# Fitting a minibinder to an archaeal acetyltransferase

A phenylalanine sits in the middle of this binding site, on a strand of an archaeal GCN5-related N-acetyltransferase. A 72-residue minibinder meets it in two ways, hydrogen bonding to its backbone and resting against its side chain. All structures and binding outcomes here are computed, and none has been measured in an experiment.

Target sequence: MTLLKAERKDAAEISAMSCRMMHETYDGLLPGGAEETEYYCGRFATREAYEAMFDDHYVFWYIRDGDETVGFCAARVEGTMFQINKM

Starting binder: GTLTVTFKNGSVVELEILEFDLEPGNFAVPLPPEALDRLLREAGMTEEEILKELAEAVIERMIERRRERRRQ

Folding the sequences together gives this model.
């Protein structure tokens, strides 16, 4: 497993990946199925949301397993702490 | 839980992982100011390099915990 740095211009691809992962996780769990999952993607996993995180000092990486991108993560220094979002 | 990170320069730091929001996987890993300063100044690491190595350690720990849950 390796981490490949993402850039602000990648926010659209990160959004698409996040939404695919949300569909894989939640379509079978949410009462509204895939339509309900898409509602949350359009509110919380938009390109603009990830662009805002890049602007708020987050560094993003793609998580690679061989040649496959299996996810992403983000972190920033927050005083003496950092925060990782999304696996 | 505790996390031991060995940085590329050989420095070893023990950190406590504070899990704030597991869904969507938010974590806080407090980095003591003395350790951060040592990594930045003495080891010649950039903030980004430090964050990347911390992220790698946390992800590996999460993968290991996932494997353990499957076996149990």
């Amino acid at each position: 497993m390796t981490l490949l740095k993402a850039e602000r211009k990648d926010a659209a691809e990160i959004s698409a990946m996040s939404c695919r992962m949300m569909h894989e996780t939640y379509d079978g769990l949410l009462p509204g199925g895939a339509e309900e999952t898409e509602y949350y993607c359009g509110r919380f996993a938009t390109r603009e949301a990830y662009e805002a995180m890049f602007d708020d000092h987050y560094v993003f990486w793609y998580i690679r397993d061989g040649d496959e991108t299996v996810g992403f993560c983000a972190a920033r220094v927050e005083g003496t702490m950092f925060q990782i979002n999304k696996m | 839980g505790t996390l031991t990170v060995t940085f590329k320069n050989g420095s070893v730091v023990e950190l406590e992982i504070l899990e704030f929001d597991l869904e969507p996987g938010n974590f806080a890993v407090p980095l003591p100011p003395e350790a951060l300063d040592r990594l930045l100044r003495e080891a010649g690491m950039t903030e980004e390099e430090i964050l990347k190595e911390l992220a790698e350690a946390v992800i590996e720990r999460m993968i290991e915990r996932r494997r353990e849950r499957r076996r149990q």

That residue is the target's Phe82. The binder's third strand pairs with the backbone of target Phe82 and Ile84, while its second helix lies across the neighbouring sheet, including target Trp61 and Val77. Each step makes one or more swaps in the baseline, the best binder so far.

## 1. What does P30F+E48W do?

Prediction: The pair is expected to impair binding. In the starting binder, strand residue Pro30 touches target Met81, and helix residue Glu48 forms a salt bridge with target Lys5. With two bulky aromatics in their place, the binder cannot be positioned reliably, and neither swap can be singled out.

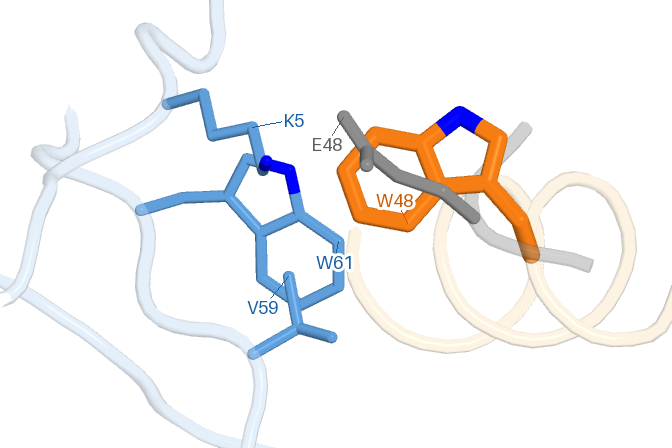
E48W beside target Lys5, Val59 and Trp61, with the old side chain gray, the new one orange and target residues blue. These views use one predicted model apiece and draw its polar contacts as dashes; the description keeps to bonds found in a majority of the models.

## 2. How does F27L+L51M+E56H fare?

Prediction: Binding is modelled as about the same, so the baseline stays. Leu27 keeps the backbone hydrogen bond to target Ile84. Flexible Met51 covers the same hydrophobic patch as leucine and also reaches target Val59, while His56 moves from target Leu3 to Met1.

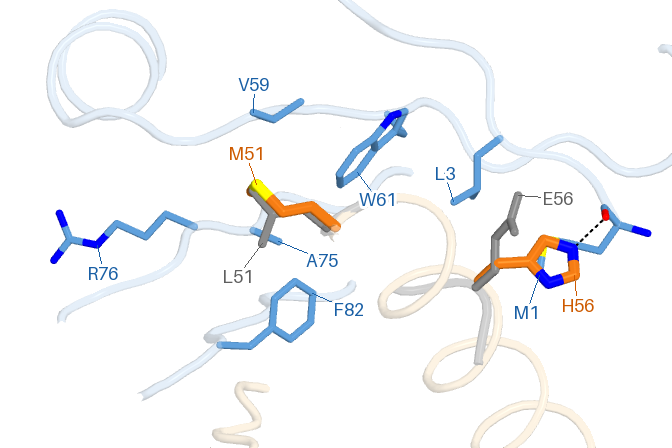
L51M+E56H with target Met1, Leu3, Val59, Trp61 and Phe82.

## 3. What about F27L+L51F+I59E?

Prediction: This set is predicted to impair binding severely, and no dependable complex emerges. Binder Ile59 had rested on target Met1, Ile63 and Cys73, a nonpolar surface that probably suits a charge poorly. A rigid ring at position 51 could also crowd the sheet.

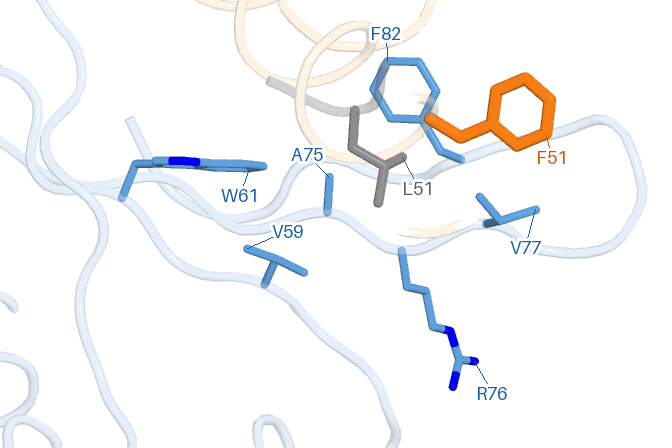
L51F laid onto the earlier design's pose, with target Trp61, Val77 and Phe82.

## 4. What comes of F27A+E48V?

Prediction: Together they are predicted to improve binding, and both enter the baseline. Val48 gives up the salt bridge but still touches target Lys5 and Val59, where a compact nonpolar group may fit well. Ala27 only grazes the target strand, without the earlier hydrogen bond to Ile84. The contacts do not readily explain the gain.

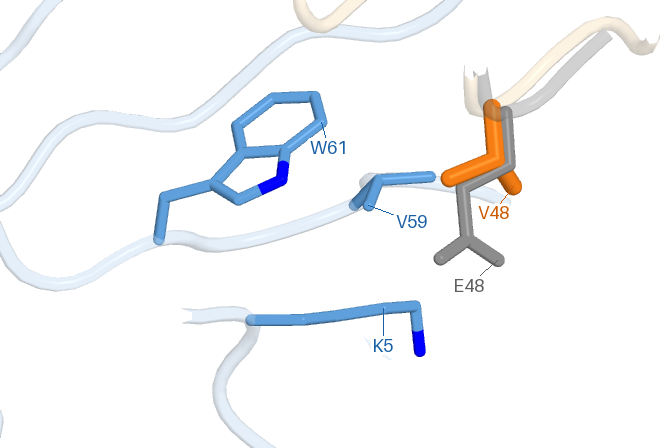
E48V with target Lys5, Val59 and Trp61.

## 5. Does V58I matter?

Prediction: Computed binding hardly changes, and valine stays. On the binder's second helix, Val58 touches target Phe82 and Ile84. The slightly larger isoleucine holds no consistent contact, so those particular interactions seem dispensable.

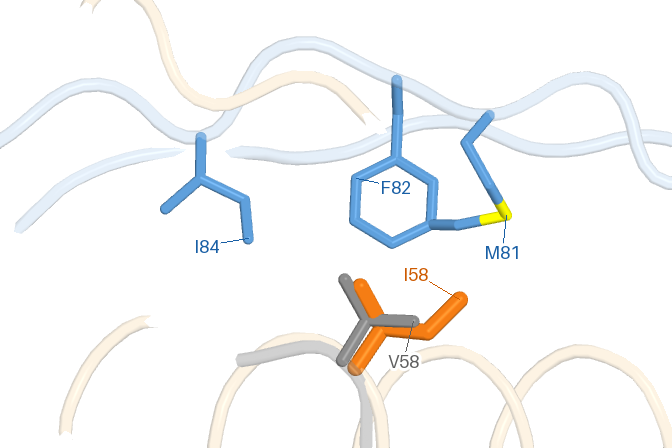
V58I near target Met81, Phe82 and Ile84.

## 6. What does Q72R change?

Prediction: The swap is predicted to impair binding and is dropped. This is the binder's last residue, and neither glutamine nor arginine stays in touch with the target, so the contacts offer no explanation.

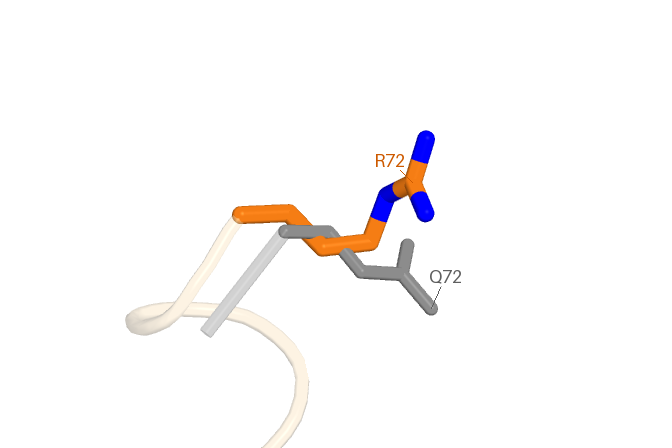
Q72R, with no target residue near enough to draw.

## 7. Where does A27E lead?

Prediction: Modelled binding stays level, and Ala27 remains. Glu27 makes a backbone hydrogen bond to target Ile84 and a salt bridge to target Lys86. Meanwhile the binder's helix loses contacts with target Val77 and Leu3, which may cancel the gains along the strand.

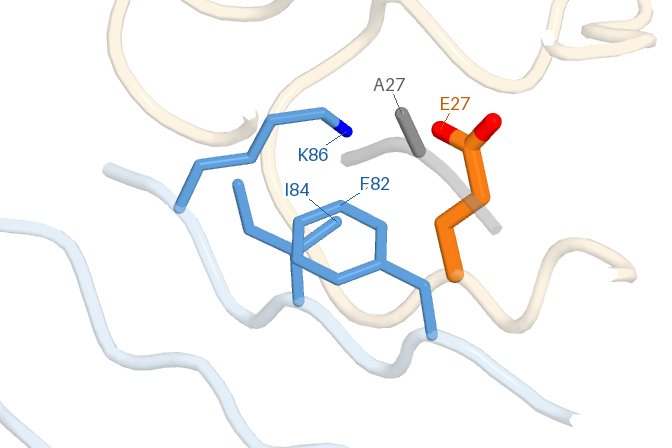
A27E with target Phe82, Ile84 and Lys86.

## 8. How about L31F+E47P+I59N?

Prediction: The trio is predicted to impair binding greatly, leaving no trustworthy placement. Loop residue Leu31 had no regular partner, but Glu47 touched target Val77, and Ile59 lay against target Met1, Leu3, Ile63 and Met87. Polar asparagine likely suits that greasy patch badly, and proline may disturb the helix.

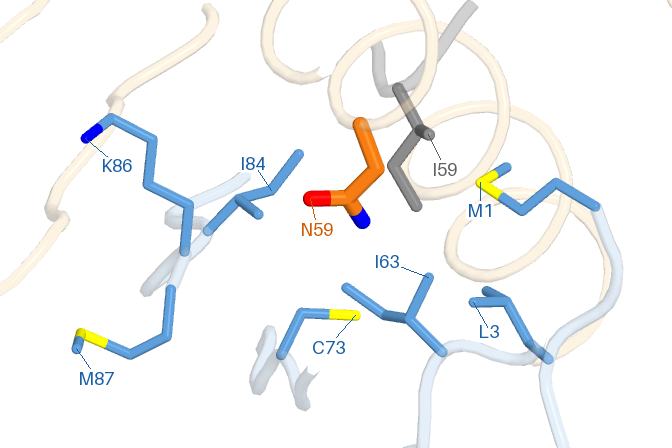
I59N among target Met1, Leu3, Ile63, Cys73 and Met87.

## 9. What happens with L51W?

Prediction: Tryptophan is predicted to impair binding, so leucine stays. Binder Leu51 nestles among target Trp61, Ala75, Arg76, Val77 and Phe82. The larger ring reaches target Val59 but leaves Trp61, Ala75 and Arg76, and binder residues 47 and 48 lose their contacts too. It seems to prop this end of the helix away from the sheet.

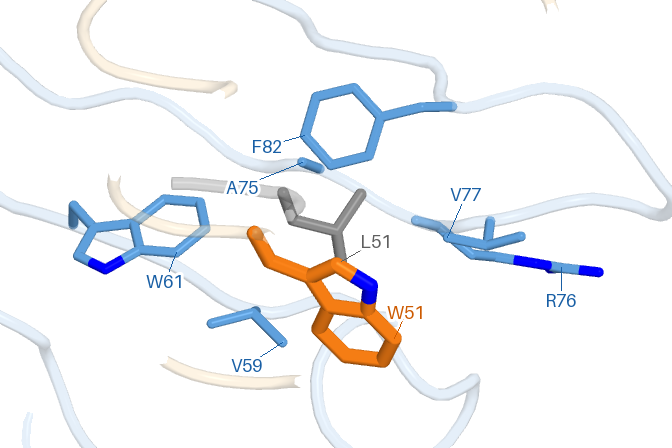
L51W with target Val59, Trp61, Ala75, Arg76, Val77 and Phe82.

## 10. And V58F?

Prediction: This swap is expected to impair binding and is not kept. Phe58 touches target Ile84 but no longer Phe82. Isoleucine lost that contact without penalty, so the ring's bulk or shape is the likelier cause.

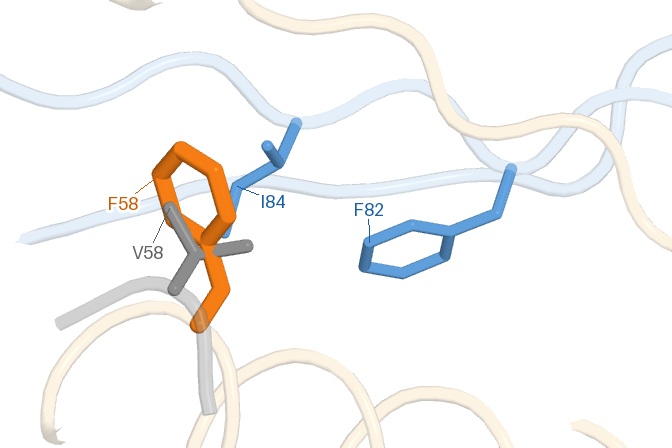
V58F beside target Phe82 and Ile84.

## 11. What is the effect of E56Y+V58M?

Prediction: The pair is predicted to impair binding sharply. Where Glu56 touched only target Leu3, Tyr56 spreads over Met1, Thr2 and Leu3 and hydrogen bonds to the Leu3 backbone. Met58 keeps target Ile84 and loses Phe82. The interface looks richer overall, so contacts do not account for the drop.

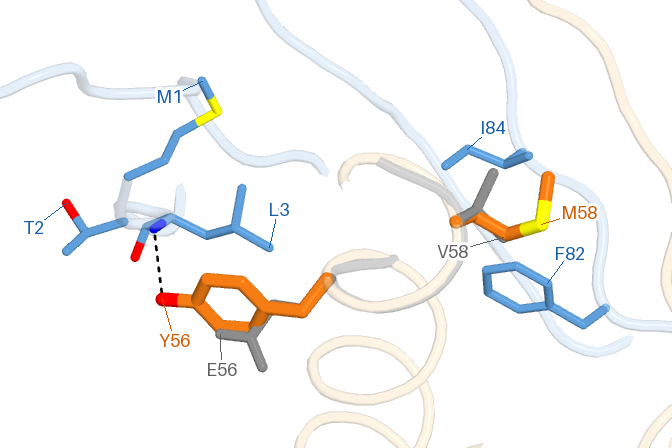
E56Y+V58M with target Met1, Thr2, Leu3, Phe82 and Ile84.

## 12. How does L54G compare?

Prediction: Glycine is predicted to impair binding, and the baseline holds. Binder Leu54 presses on target Phe82, which glycine scarcely reaches. Removing the side chain probably uncovers part of the ring and may also loosen the helix.

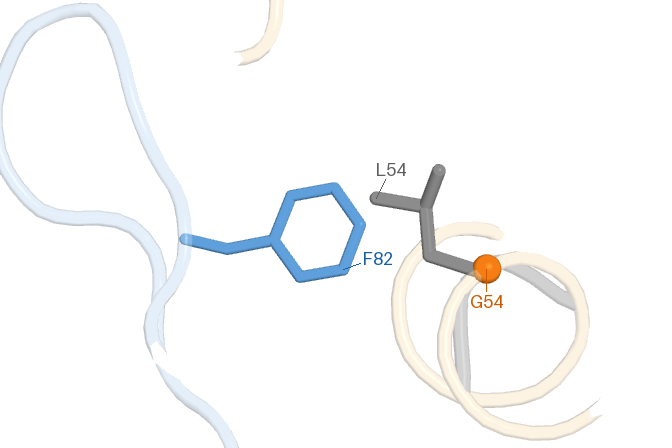
L54G next to target Phe82.

## 13. What follows from G25F+L31Q?

Prediction: These swaps are predicted to impair binding and are set aside. Phe25 leans on target Asn85, which glycine only brushed, and position 31 still has no stable partner. New backbone hydrogen bonds form nearby while binder Ile59 loses target Leu3, a mixed picture with no clear cause.

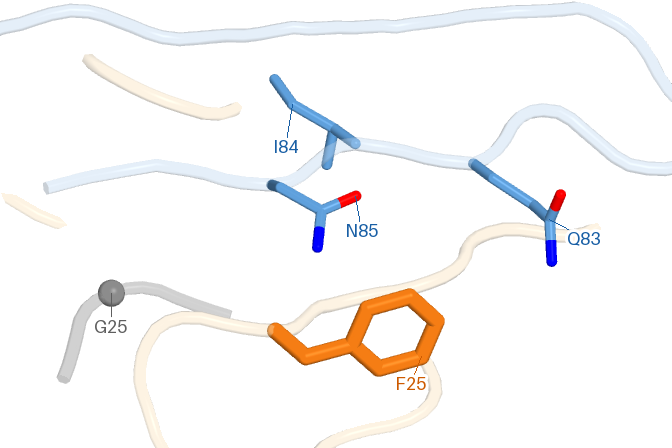
G25F with target Gln83, Ile84 and Asn85, the old binder laid onto the new pose.

## 14. What does A28R+L31M+L54V do?

Prediction: The combination is predicted to improve binding greatly and becomes the baseline. On the binder's strand, Ala28 touched only target Met81. Arg28 keeps that contact, forms a salt bridge with target Glu78 and hydrogen bonds to target Gln83.

Unlike the leucine it replaces, Met31 bonds to the backbone of target Thr80 and lies against Phe82, which Val54 also still touches. Arginine's long stem and charged tip look well matched to this mixed surface, but the credit belongs to the set.

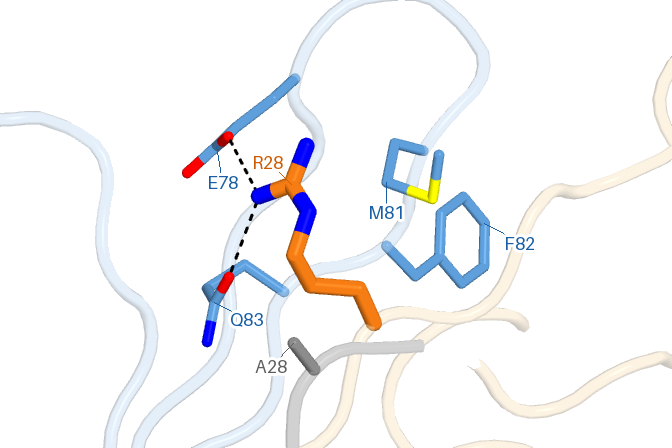
A28R with target Glu78, Met81, Phe82 and Gln83.

## 15. How does N26V+R28F+L51F fare?

Prediction: This set is predicted to impair binding heavily. Val26 lacks asparagine's hydrogen bonds to target Gln83 and Asn85. Phe28 touches target Glu78 but cannot pair with its charge, and Phe51 loses target Phe82. Both the missing polar links and the altered packing may contribute.

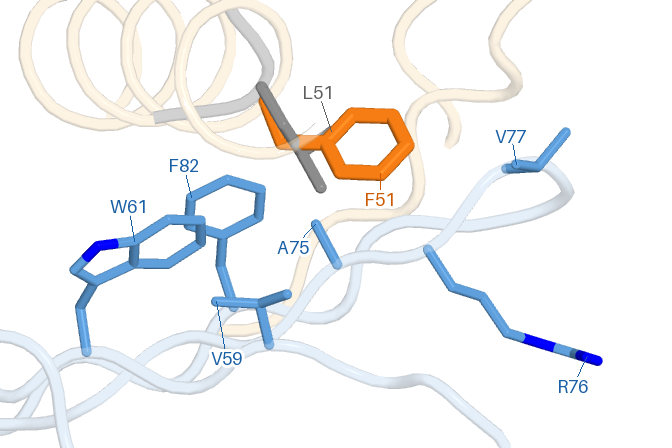
L51F among target Trp61, Ala75, Arg76, Val77 and Phe82.

## 16. What about K52F+V54N+A55S?

Prediction: These helix swaps are expected to impair binding severely, and the binder's position becomes uncertain. Lys52 had lain on target Leu3 and Trp61 and bonded to the Leu3 backbone, while Val54 and Ala55 touched target Phe82 and Ile84 respectively. Polar groups on this nonpolar face are a plausible cause, as is losing the lysine.

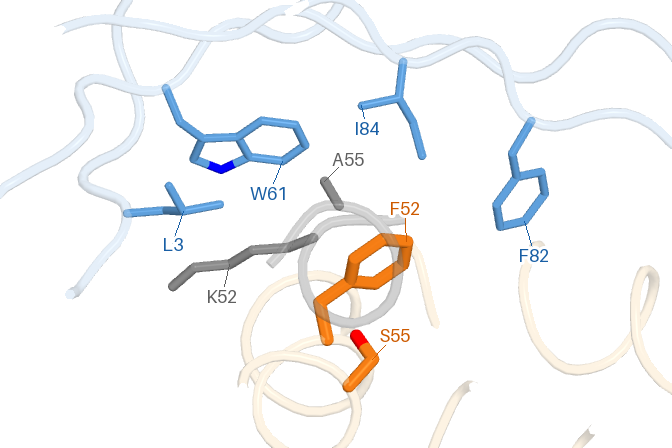
K52F+A55S laid onto the earlier design's pose, with target Leu3, Trp61, Phe82 and Ile84.

## 17. Where does N26E+E47D lead?

Prediction: The pair is predicted to impair binding and is dropped. Glu26 touches target Asn85 without asparagine's hydrogen bonds, and the shorter Asp47 lets go of target Val77. A new salt bridge from binder Glu23 to target Lys86 apparently does not compensate.

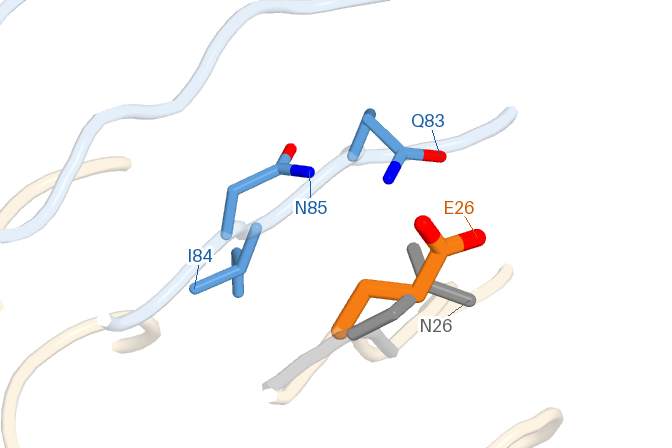
N26E beside target Gln83, Ile84 and Asn85.

## 18. What happens with P30K?

Prediction: Lysine is predicted to improve binding and joins the baseline. Like proline, it rests on target Met81. Elsewhere, binder Leu18, Ala27 and Pro33 gain contacts with target Met81, Gln83 and Thr80 respectively, though Asn26 loses its bond to target Asn85. Proline constrains the backbone and lacks an amide hydrogen, so replacing it may let the strand settle.

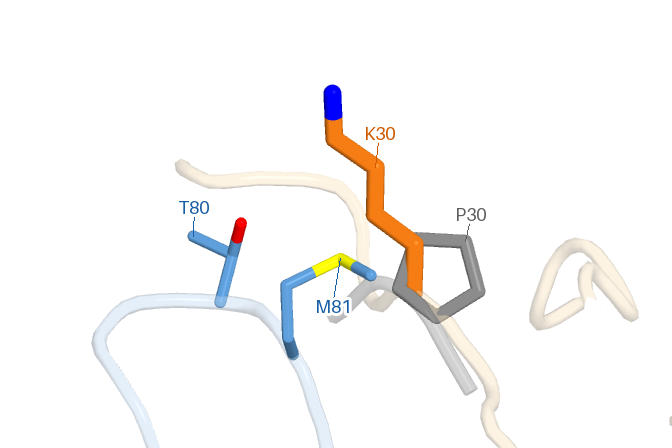
P30K with target Thr80 and Met81.

## 19. How does P24G+N26R+L36K compare?

Prediction: Expected binding is essentially unchanged, and the baseline stands. Gly24 skims target Lys86, where proline had no lasting contact, and Arg26 loses the hydrogen bond to target Gln83. On the binder's first helix, Lys36 trades packing against target Thr80 for a bond to the Gly79 backbone. These shifts may balance out.

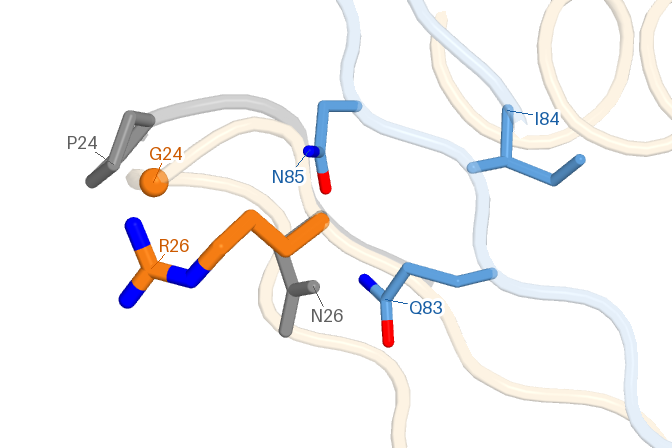
N26R+P24G with target Gln83, Ile84 and Asn85.

## What this target wants

The best design in the series comes from step 18 and carries F27A+A28R+P30K+L31M+E48V+L54V. It is predicted to bind far better than the start, with a confidently modelled interface.

Final binder: GTLTVTFKNGSVVELEILEFDLEPGNARVKMPPEALDRLLREAGMTEVEILKEVAEAVIERMIERRRERRRQ

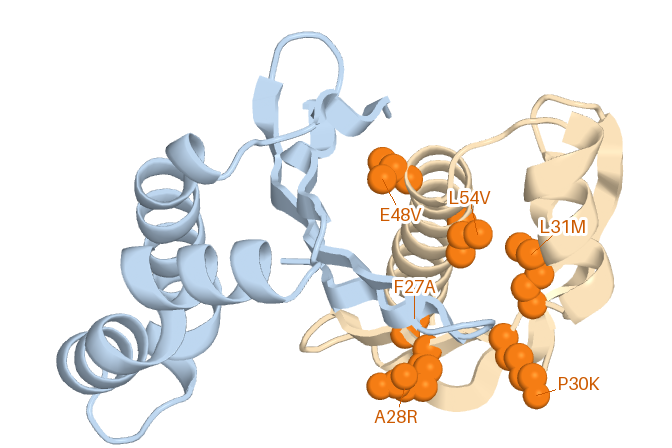
The whole final complex, with the target pale blue, the binder pale orange and side chains that differ from the start as orange spheres.

The predictions favor a binder whose residues 25 to 31 pair, backbone to backbone, with the target from Lys86 back to Thr80. Along that stretch they prefer lysine to proline at 30 and tolerate varied side chains at 27. Evidence from combined swaps supports Arg28 facing target Glu78 and Gln83, and Met31 against target Phe82.

On the binder's second helix, they favor a nonpolar face of modest side chains: valine at 48, leucine or methionine at 51, valine or leucine at 54, valine or isoleucine at 58, and isoleucine at 59. This face covers the target's sheet around Trp61, Phe82 and Ile84, helped by the long stem of binder Lys52.

Single swaps argue against tryptophan at 51, phenylalanine at 58 and glycine at 54. Polar residues at 54 or 59 also look risky, though they appear only alongside other swaps. Extra contacts alone do not reliably improve predicted binding, and the favored designs combine a well-paired strand with a compact hydrophobic helix face.